The target was 7-cyano-7-deazaguanine synthase from Acinetobacter.

Target sequence: TIYLHFHRVALLLIYYSPKLYIPENGLISINPPLTPRRIGALSTRTTHPYFLQKLNILFKNIGLPVEIENPYQYKTKGEMMLECKDQSSLKKIAATTVSCGKWKRSGMQCGKCLPCLIRRASFDKYQYKDLTQYQYSHLSDVVKHANKRDDLMSMVMAIHKIRSSSNTNLWVAKSGFLPTEPNERQLIINTVLRGFKEVEEYLKKENLGINI

Starting binder sequence: NDDDDPDSPAYRERKARMQASLDRQGRSLMARLNSILDKIENDPSVTYREILRLVRDLLRDRAQNLQDTRDYMAS

The predicted pose of the binder on its target:
């Protein structure tokens, strides 16, 4: 009947509403400012959940049957590694993946930039030996040179700020509006905090000679 | 030869300018997105074809912003 054909068409439209995945861990997707001078810094503004939400509203309003989604919005980098369903493949390729912005120039990941620090912490959380060849493999050497330690020290300062602050919500919101629904907002904030905790735990193990 | 020493004042100033440019691009992309939504809701003279062109330009420029960010992090 007419209603049966309409039901079939509606089911087909549901199945052919494709998703575009923007895979980014929840710390980097939010990217709160590590220090006051980094406010408004960086790339994740167009991967931020508020931007993606508005983009999806736009797609809906123009009739484009596409939805952009970050499947890792509520996951840290380490959690993404632990929850990977194909652990055998992950272990084979993990050292060959690239997170470092300097890789193109040197052919090696630097090991000291913010993405590298998050990557190194994720291997520690995953309890998997990081076989990546880094240009700066020993962070104890990085911390000793004022000209190489900016990202590392910025991360340490953020960790100290989180530890000393009872109100991190405002800080996390500086990179963009968070959802008004309280549970979703808290999930995002908690993911950011767990991401910094992974880095904190990793840096404490690295014998840096500084107070983490 | 033209590779700047990442420890030099010139390198740091260039990186700060690139960071500020990326921040402006991100704010501009958000503003353009909201403007398109406003046109859809409030401008009865706008055509569907005009909206699609604005969306295509927005998505192209977002892709460029992501590439420029990657290049910034590589410098």
């Amino acid at each position: 009947t007419i209603y049966l054909h309409f039901h079939r068409v509606a089911l087909l439209l549901i199945y052919y509403s494709p998703k575009l995945y923007i895979p980014e861990n929840g710390l980097i997707s939010i990217n709160p400012p590590l220090t006051p001078r980094r406010i408004g810094a960086l790339s994740t503004r167009t991967t931020h959940p508020y931007f993606l939400q508005k983009l999806n509203i736009l797609f809906k309003n123009i009739g484009l049957p596409v939805e952009i989604e970050n499947p890792y919005q509520y996951k840290t980098k380490g959690e993404m590694m632990l929850e990977c369903k194909d652990q055998s493949s992950l272990k084979k390729i993990a050292a060959t993946t690239v997170s470092c912005g300097k890789w193109k120039r040197s052919g090696m990941q630097c090991g000291k930039c913010l993405p590298c620090l998050i990557r190194r912490a994720s291997f520690d959380k995953y309890q998997y030996k990081d076989l990546t060849q880094y240009q700066y493999s020993h962070l104890s050497d990085v911390v000793k040179h004022a000209n190489k330690r900016d990202d590392l020290m910025s991360m340490v300062m953020a960790i100290h700020k989180i530890r000393s602050s009872s109100n991190t919500n405002l800080w996390v919101a500086k990179s963009g509006f968070l959802p008004t629904e309280p549970n979703e907002r808290q999930l995002i904030i908690n993911t950011v905090l767990r991401g910094f905790k992974e880095v904190e735990e990793y840096l404490k193990k690295e014998n840096l000679g500084i107070n983490i | 030869n033209d590779d700047d020493d990442p420890d030099s004042p010139a390198y740091r100033e260039r990186k700060a300018r690139m960071q500020a440019s990326l921040d402006r691009q991100g704010r501009s992309l958000m503003a353009r997105l909201n403007s398109i939504l406003d046109k859809i809701e409030n401008d009865p003279s706008v055509t569907y074809r005009e909206i699609l062109r604005l969306v295509r330009d927005l998505l192209r420029d977002r892709a460029q912003n992501l590439q420029d960010t990657r290049d910034y992090m590589a410098s």

All structures and effects on binding described here are computational predictions that have not been tested in the laboratory.

## Variant 1: L59R and M73H

Combining L59R and M73H was predicted to weaken binding severely relative to the starting design, the initial reference. Binder Leu59, in the second helix, had packed against target Leu55 and Phe59, and binder Met73 against target Pro115. The variant could not be placed reliably on the target. Burying a charge in place of leucine may have been costly, but the two mutations were not tested separately.

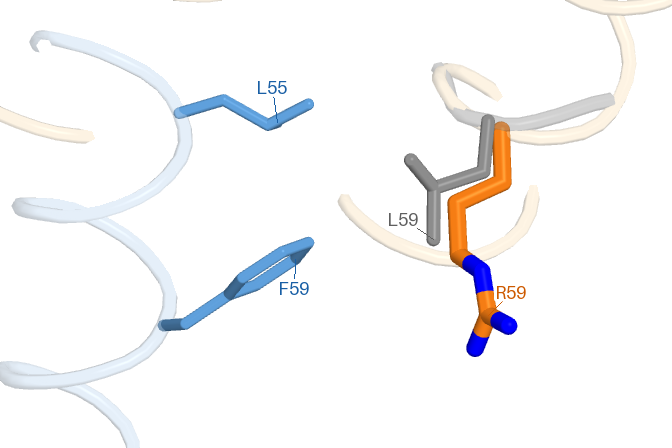
L59R overlaid on the reference pose near target Leu55 and Phe59, with the old side chain in gray, the new one in orange and target residues in blue. Throughout, dashed lines are the polar contacts of just the one model drawn; the discussion ignores those that don't recur across predictions.

## Variant 2: R27H and L33Y

The variant carrying R27H and L33Y was a far poorer predicted binder. In the binder's first helix, Arg27 had made no consistent target contact, whereas Leu33 had rested against target Phe51, Lys54 and Leu55. No dependable binding mode emerged. Crowding by the larger tyrosine was a plausible cause, although R27H could have contributed.

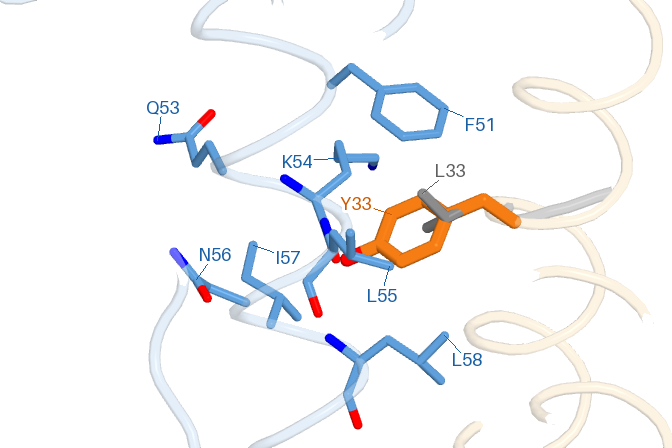
L33Y overlaid on the reference pose, with target residues including Phe51, Lys54 and Leu55.

## Variant 3: L33F

L33F alone was predicted to be highly damaging. The packing of binder Leu33 against target Phe51, Lys54 and Leu55 again gave way to an uncertain complex. Because phenylalanine is hydrophobic and lacks tyrosine's hydroxyl, the likely problem in both variants was a rigid ring in a space suited to leucine.

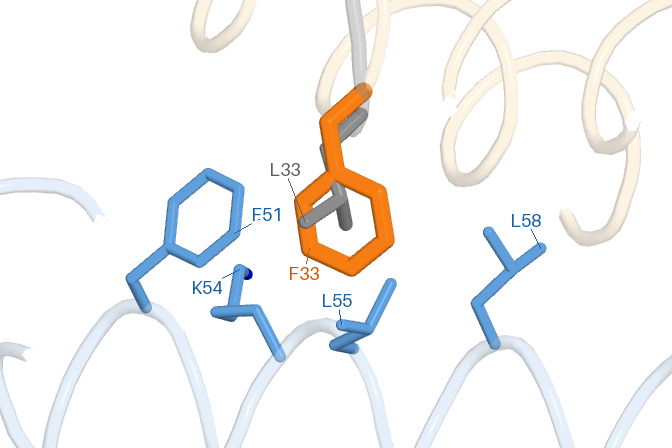
L33F overlaid on the reference pose beside target Phe51, Lys54, Leu55 and Leu58.

## Variant 4: S75Q

S75Q left predicted binding essentially unchanged and was not retained. The binder's terminal serine had grazed target Arg105, and glutamine instead grazed target Lys102. Exchanging one marginal contact for another apparently mattered little.

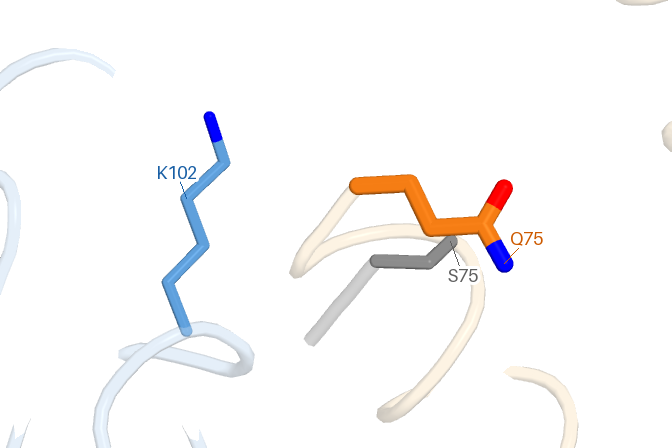
S75Q shown with target Lys102.

## Variant 5: D3E, D7E and L58E

Together, D3E, D7E and L58E were predicted to weaken binding sharply. In the binder's opening loop, Asp3 had formed a salt bridge with target Arg105, and Asp7 had lightly touched target Asn147. Binder Leu58 had sat at the edge of target Leu55 and Leu58. The variant had no well-defined placement. The loop mutations preserved charge, so the new carboxylate beside the target's leucines was the likelier cause, though this was not isolated.

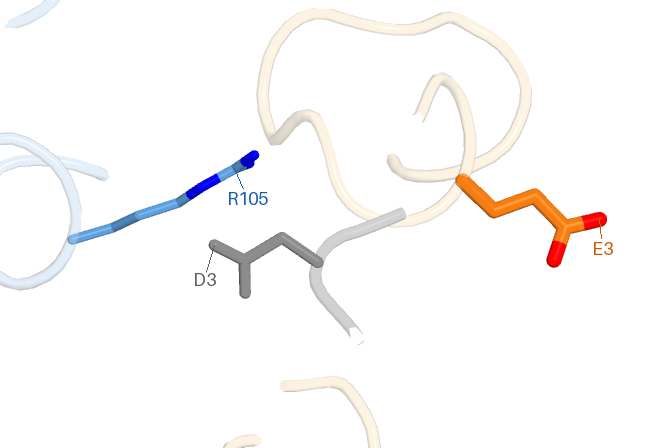
D3E overlaid on the reference pose with target Arg105.

## Variant 6: V55A and T69Q

V55A with T69Q gave a better predicted binder, which became the reference. Binder Val55 had packed against target Leu58 and Ile62, and alanine kept only the Leu58 contact. Binder Thr69 had lacked a steady partner, but the longer glutamine lay against target Leu42 and hydrogen-bonded to its backbone.

The binder also shifted, bringing its Leu33, Leu37 and Leu52 against target Leu58, Lys54 and Ile62, respectively. The smaller alanine may have let the helices settle differently while glutamine added a polar anchor, but their contributions could not be separated.

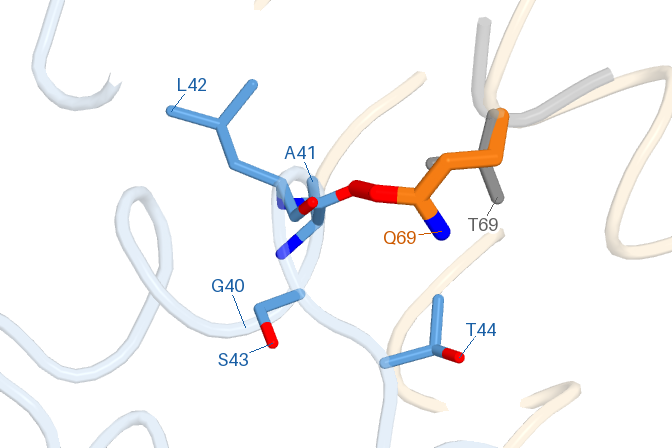
T69Q beside the target segment from Gly40 to Thr44, including Leu42.

## Variant 7: L29E

L29E was predicted to weaken binding and was discarded. Binder Leu29 had made light contact with target Thr46 and Phe51. Glutamate held no steady contact, and the binder moved. Even the rim of this hydrophobic patch appeared to suit a nonpolar side chain better than a charged one.

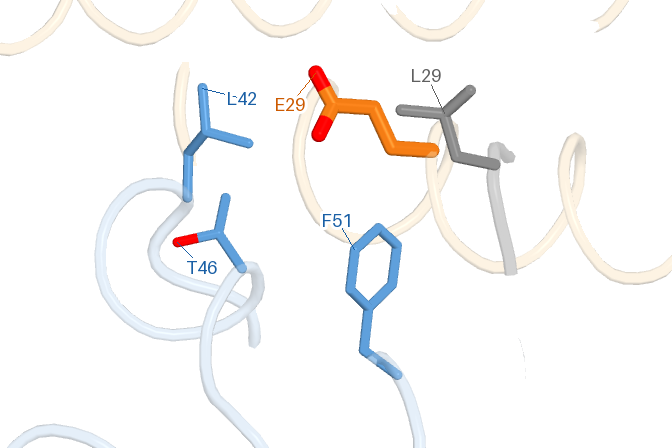
L29E shown with target Leu42, Thr46 and Phe51.

## Variant 8: Y11D, R27L and A74S

The combination of Y11D, R27L and A74S was predicted to be tolerated, with no clear gain, and the reference stood. Binder Arg27 had been close to the like-charged target Arg45, and leucine packed against that residue instead. Binder Ala74 had skimmed target Gly101 and Lys102, whereas serine packed against Lys102. Aspartate at binder position 11 lost tyrosine's faint contact with the same lysine.

The pose shifted, and binder Arg12 formed a salt bridge with target Asp150. The contacts did not explain why these apparent gains brought no net benefit.

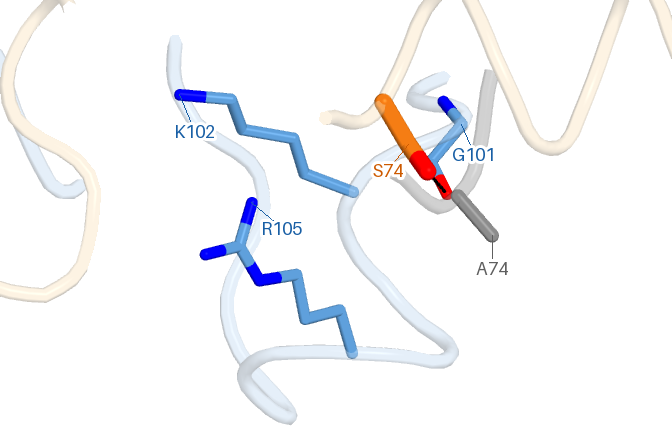
A74S shown with target Gly101, Lys102 and Arg105.

## Variant 9: R70L

Predicted binding was about the same with R70L, which was not kept. Neither arginine nor leucine at this position in the second helix engaged the target consistently. A new contact elsewhere, between binder Asp23 and target Ile39, made no evident difference.

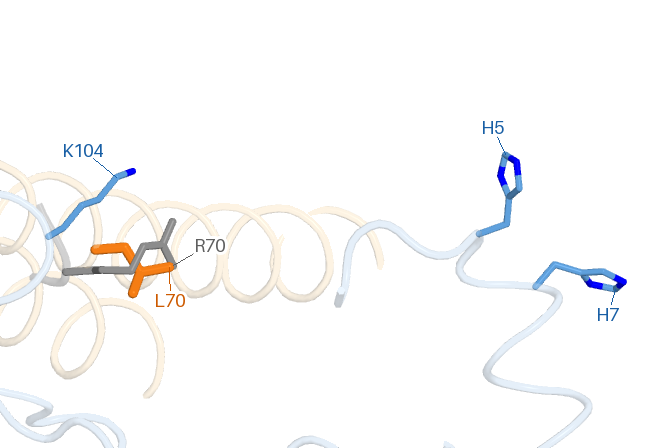
R70L shown with target His5, His7 and Lys104.

## Variant 10: M30F, L33F and A55Q

Introducing M30F, L33F and A55Q produced a much poorer predicted binder with no reliable pose. In the reference, binder Met30 had packed against target Tyr50 and Phe51, binder Leu33 against target Phe51, Lys54, Leu55 and Leu58, and binder Ala55 against target Leu58. All three mutations added bulk and may have overfilled the interface. However, L33F alone had already been highly damaging in the predictions, so the other two could not be judged.

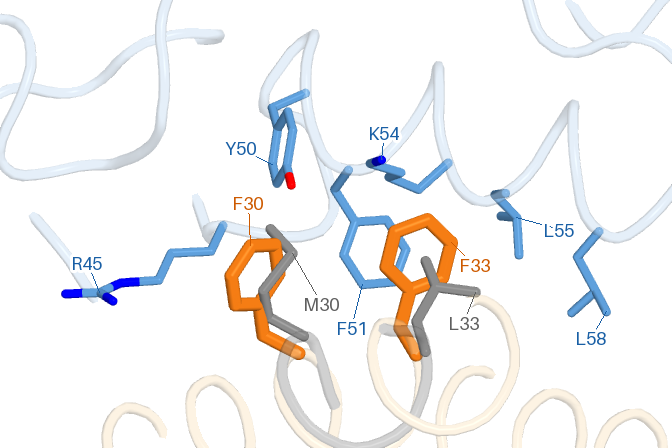
L33F and M30F overlaid on the reference pose, with target residues including Tyr50, Phe51, Lys54 and Leu55.

## Variant 11: R62W

R62W was predicted to strengthen binding and was carried forward. Binder Arg62 had packed against target Thr46, Phe51 and Leu55 and hydrogen-bonded to the Thr46 backbone. Tryptophan preserved these interactions and also reached target Ile22, Leu52 and Ile68. Its indole probably filled this hydrophobic pocket more fully while still supplying a hydrogen-bond donor.

Binder Asn65 and Gln69 also gained hydrogen bonds to target Thr46, although binder Arg14 came close to the like-charged target Arg105.

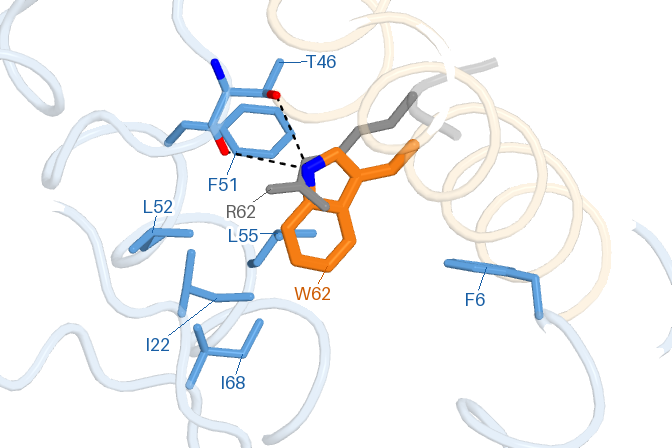
R62W among target residues including Ile22, Thr46, Phe51, Leu52, Leu55 and Ile68.

## Variant 12: R12K

R12K had no appreciable effect on predicted binding, and arginine was kept. Binder Arg12, early in the first helix, had brushed target Asn147, while lysine brushed both Asn147 and Asp150. The close approach of binder Arg14 to target Arg105 disappeared. The neutral result was consistent with preserving the charge at a loosely engaged position.

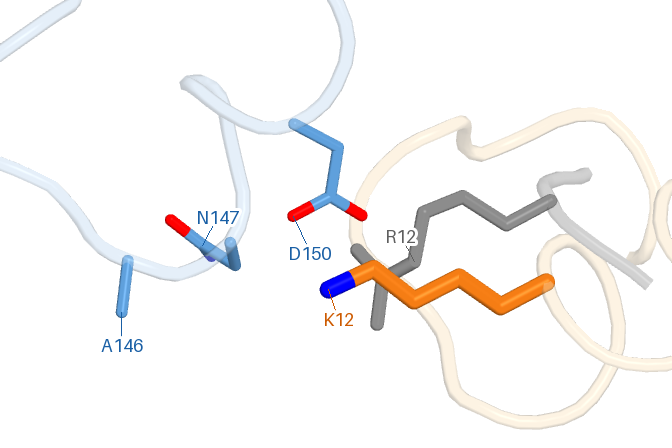
R12K shown with target Ala146, Asn147 and Asp150.

## Variant 13: R12D, R60L and Q69R

R12D, R60L and Q69R were jointly predicted to be advantageous, and this variant became the reference. At binder position 12, aspartate replaced the slight contact with target Asn147 by a salt bridge to target Lys112. At position 69, arginine traded glutamine's hydrogen bond to target Thr46 for a salt bridge to target Glu24 and a hydrogen bond to the target's Thr44 backbone. Neither residue at binder position 60 made steady contact.

As the binder shifted, its Arg14 moved away from target Arg105, and its Met73 and Ser75 lost backbone hydrogen bonds to target Gly101. The new charge pairs plausibly outweighed these losses, but no individual mutation could be credited.

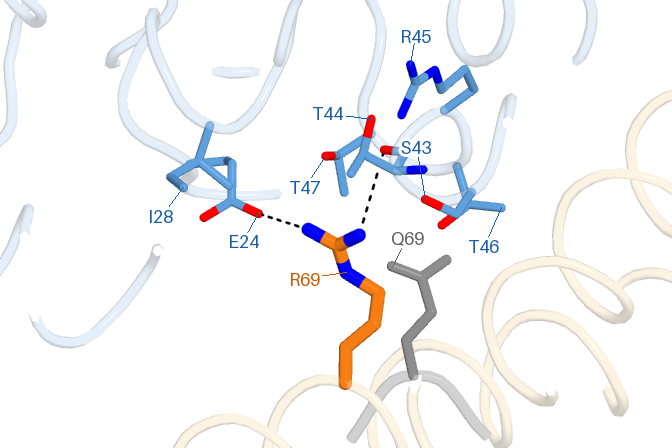
Q69R shown with target residues including Glu24, Thr44, Thr46 and Thr47.

## Variant 14: P6S

P6S was predicted to strengthen binding and was added to the reference. The backbone of Pro6, in the binder's opening loop, had hydrogen-bonded to target Gln135, whereas serine made no lasting target contact. The contacts therefore did not account for the gain. Greater loop flexibility without proline was one untested possibility.

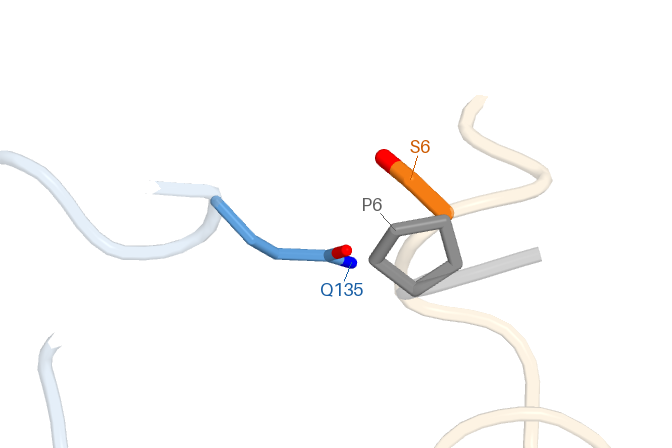
P6S shown with target Gln135.

## Variant 15: L37I, I51Q and L58Y

The variant with L37I, I51Q and L58Y was a far poorer predicted binder and was discarded. At binder position 37, isoleucine kept leucine's contacts with target Ile57 and Leu58 but lost target Lys54. Binder Gln51, like the isoleucine before it, only grazed target Ile62. Binder Tyr58 packed against target Leu55, where leucine had lightly touched both Leu55 and Leu58.

The pose shifted, and binder Asp7 gained contacts with target Asn147 and Lys148, as did binder Glu41 with target Asn61. However, binder Tyr11 lost target Gln135, and binder Asp12 lost target Lys112 and Tyr136. Altered packing along the helices may have displaced these distant contacts, but the responsible mutation was not identified.

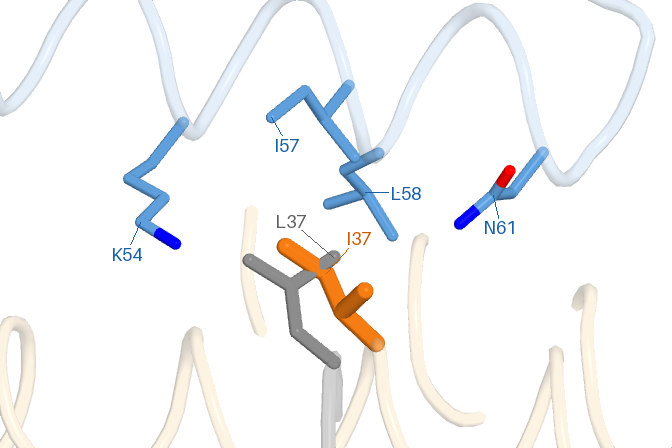
L37I beside target Lys54, Ile57, Leu58 and Asn61.

## Final design and target preferences

The best design was variant 14, which differed from the start by P6S, R12D, V55A, R60L, R62W and T69R. It was a far better predicted binder than the starting design, with a confidently modeled interface.

Final binder sequence: NDDDDSDSPAYDERKARMQASLDRQGRSLMARLNSILDKIENDPSVTYREILRLARDLLLDWAQNLQDRRDYMAS

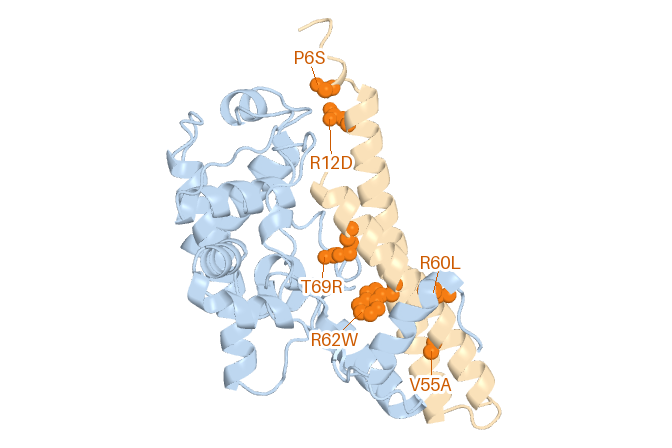
The final complex, with the target in pale blue, the binder in pale orange and the side chains that differ from the start as orange spheres.

The predictions favored close hydrophobic packing along the target surface from Phe51 to Ile62. Binder Leu29, Met30, Leu33, Leu37, Leu52 and Leu59 supplied flexible nonpolar side chains, with a small alanine fitting at position 55. A large aromatic residue was favored at binder position 62, where tryptophan reached target Ile22, Leu52 and Ile68 while hydrogen-bonding to the Thr46 backbone.

Around this core, the models favored complementary polar groups. Binder Asp12 paired with target Lys112 and binder Arg69 with target Glu24, although these two mutations were only assessed in combination. Binder Asn34, Tyr48 and Asn65 hydrogen-bonded to target Lys54, the Ile62 backbone and Thr46, respectively. Binder Tyr72 and Met73 covered target Pro115, and serine was preferred to proline at binder position 6.

The predictions argued most directly against an aromatic ring at binder position 33 and glutamate at position 29. Evidence from combined mutations also suggested avoiding charge at binder positions 58 and 59, next to the target's hydrophobic surface.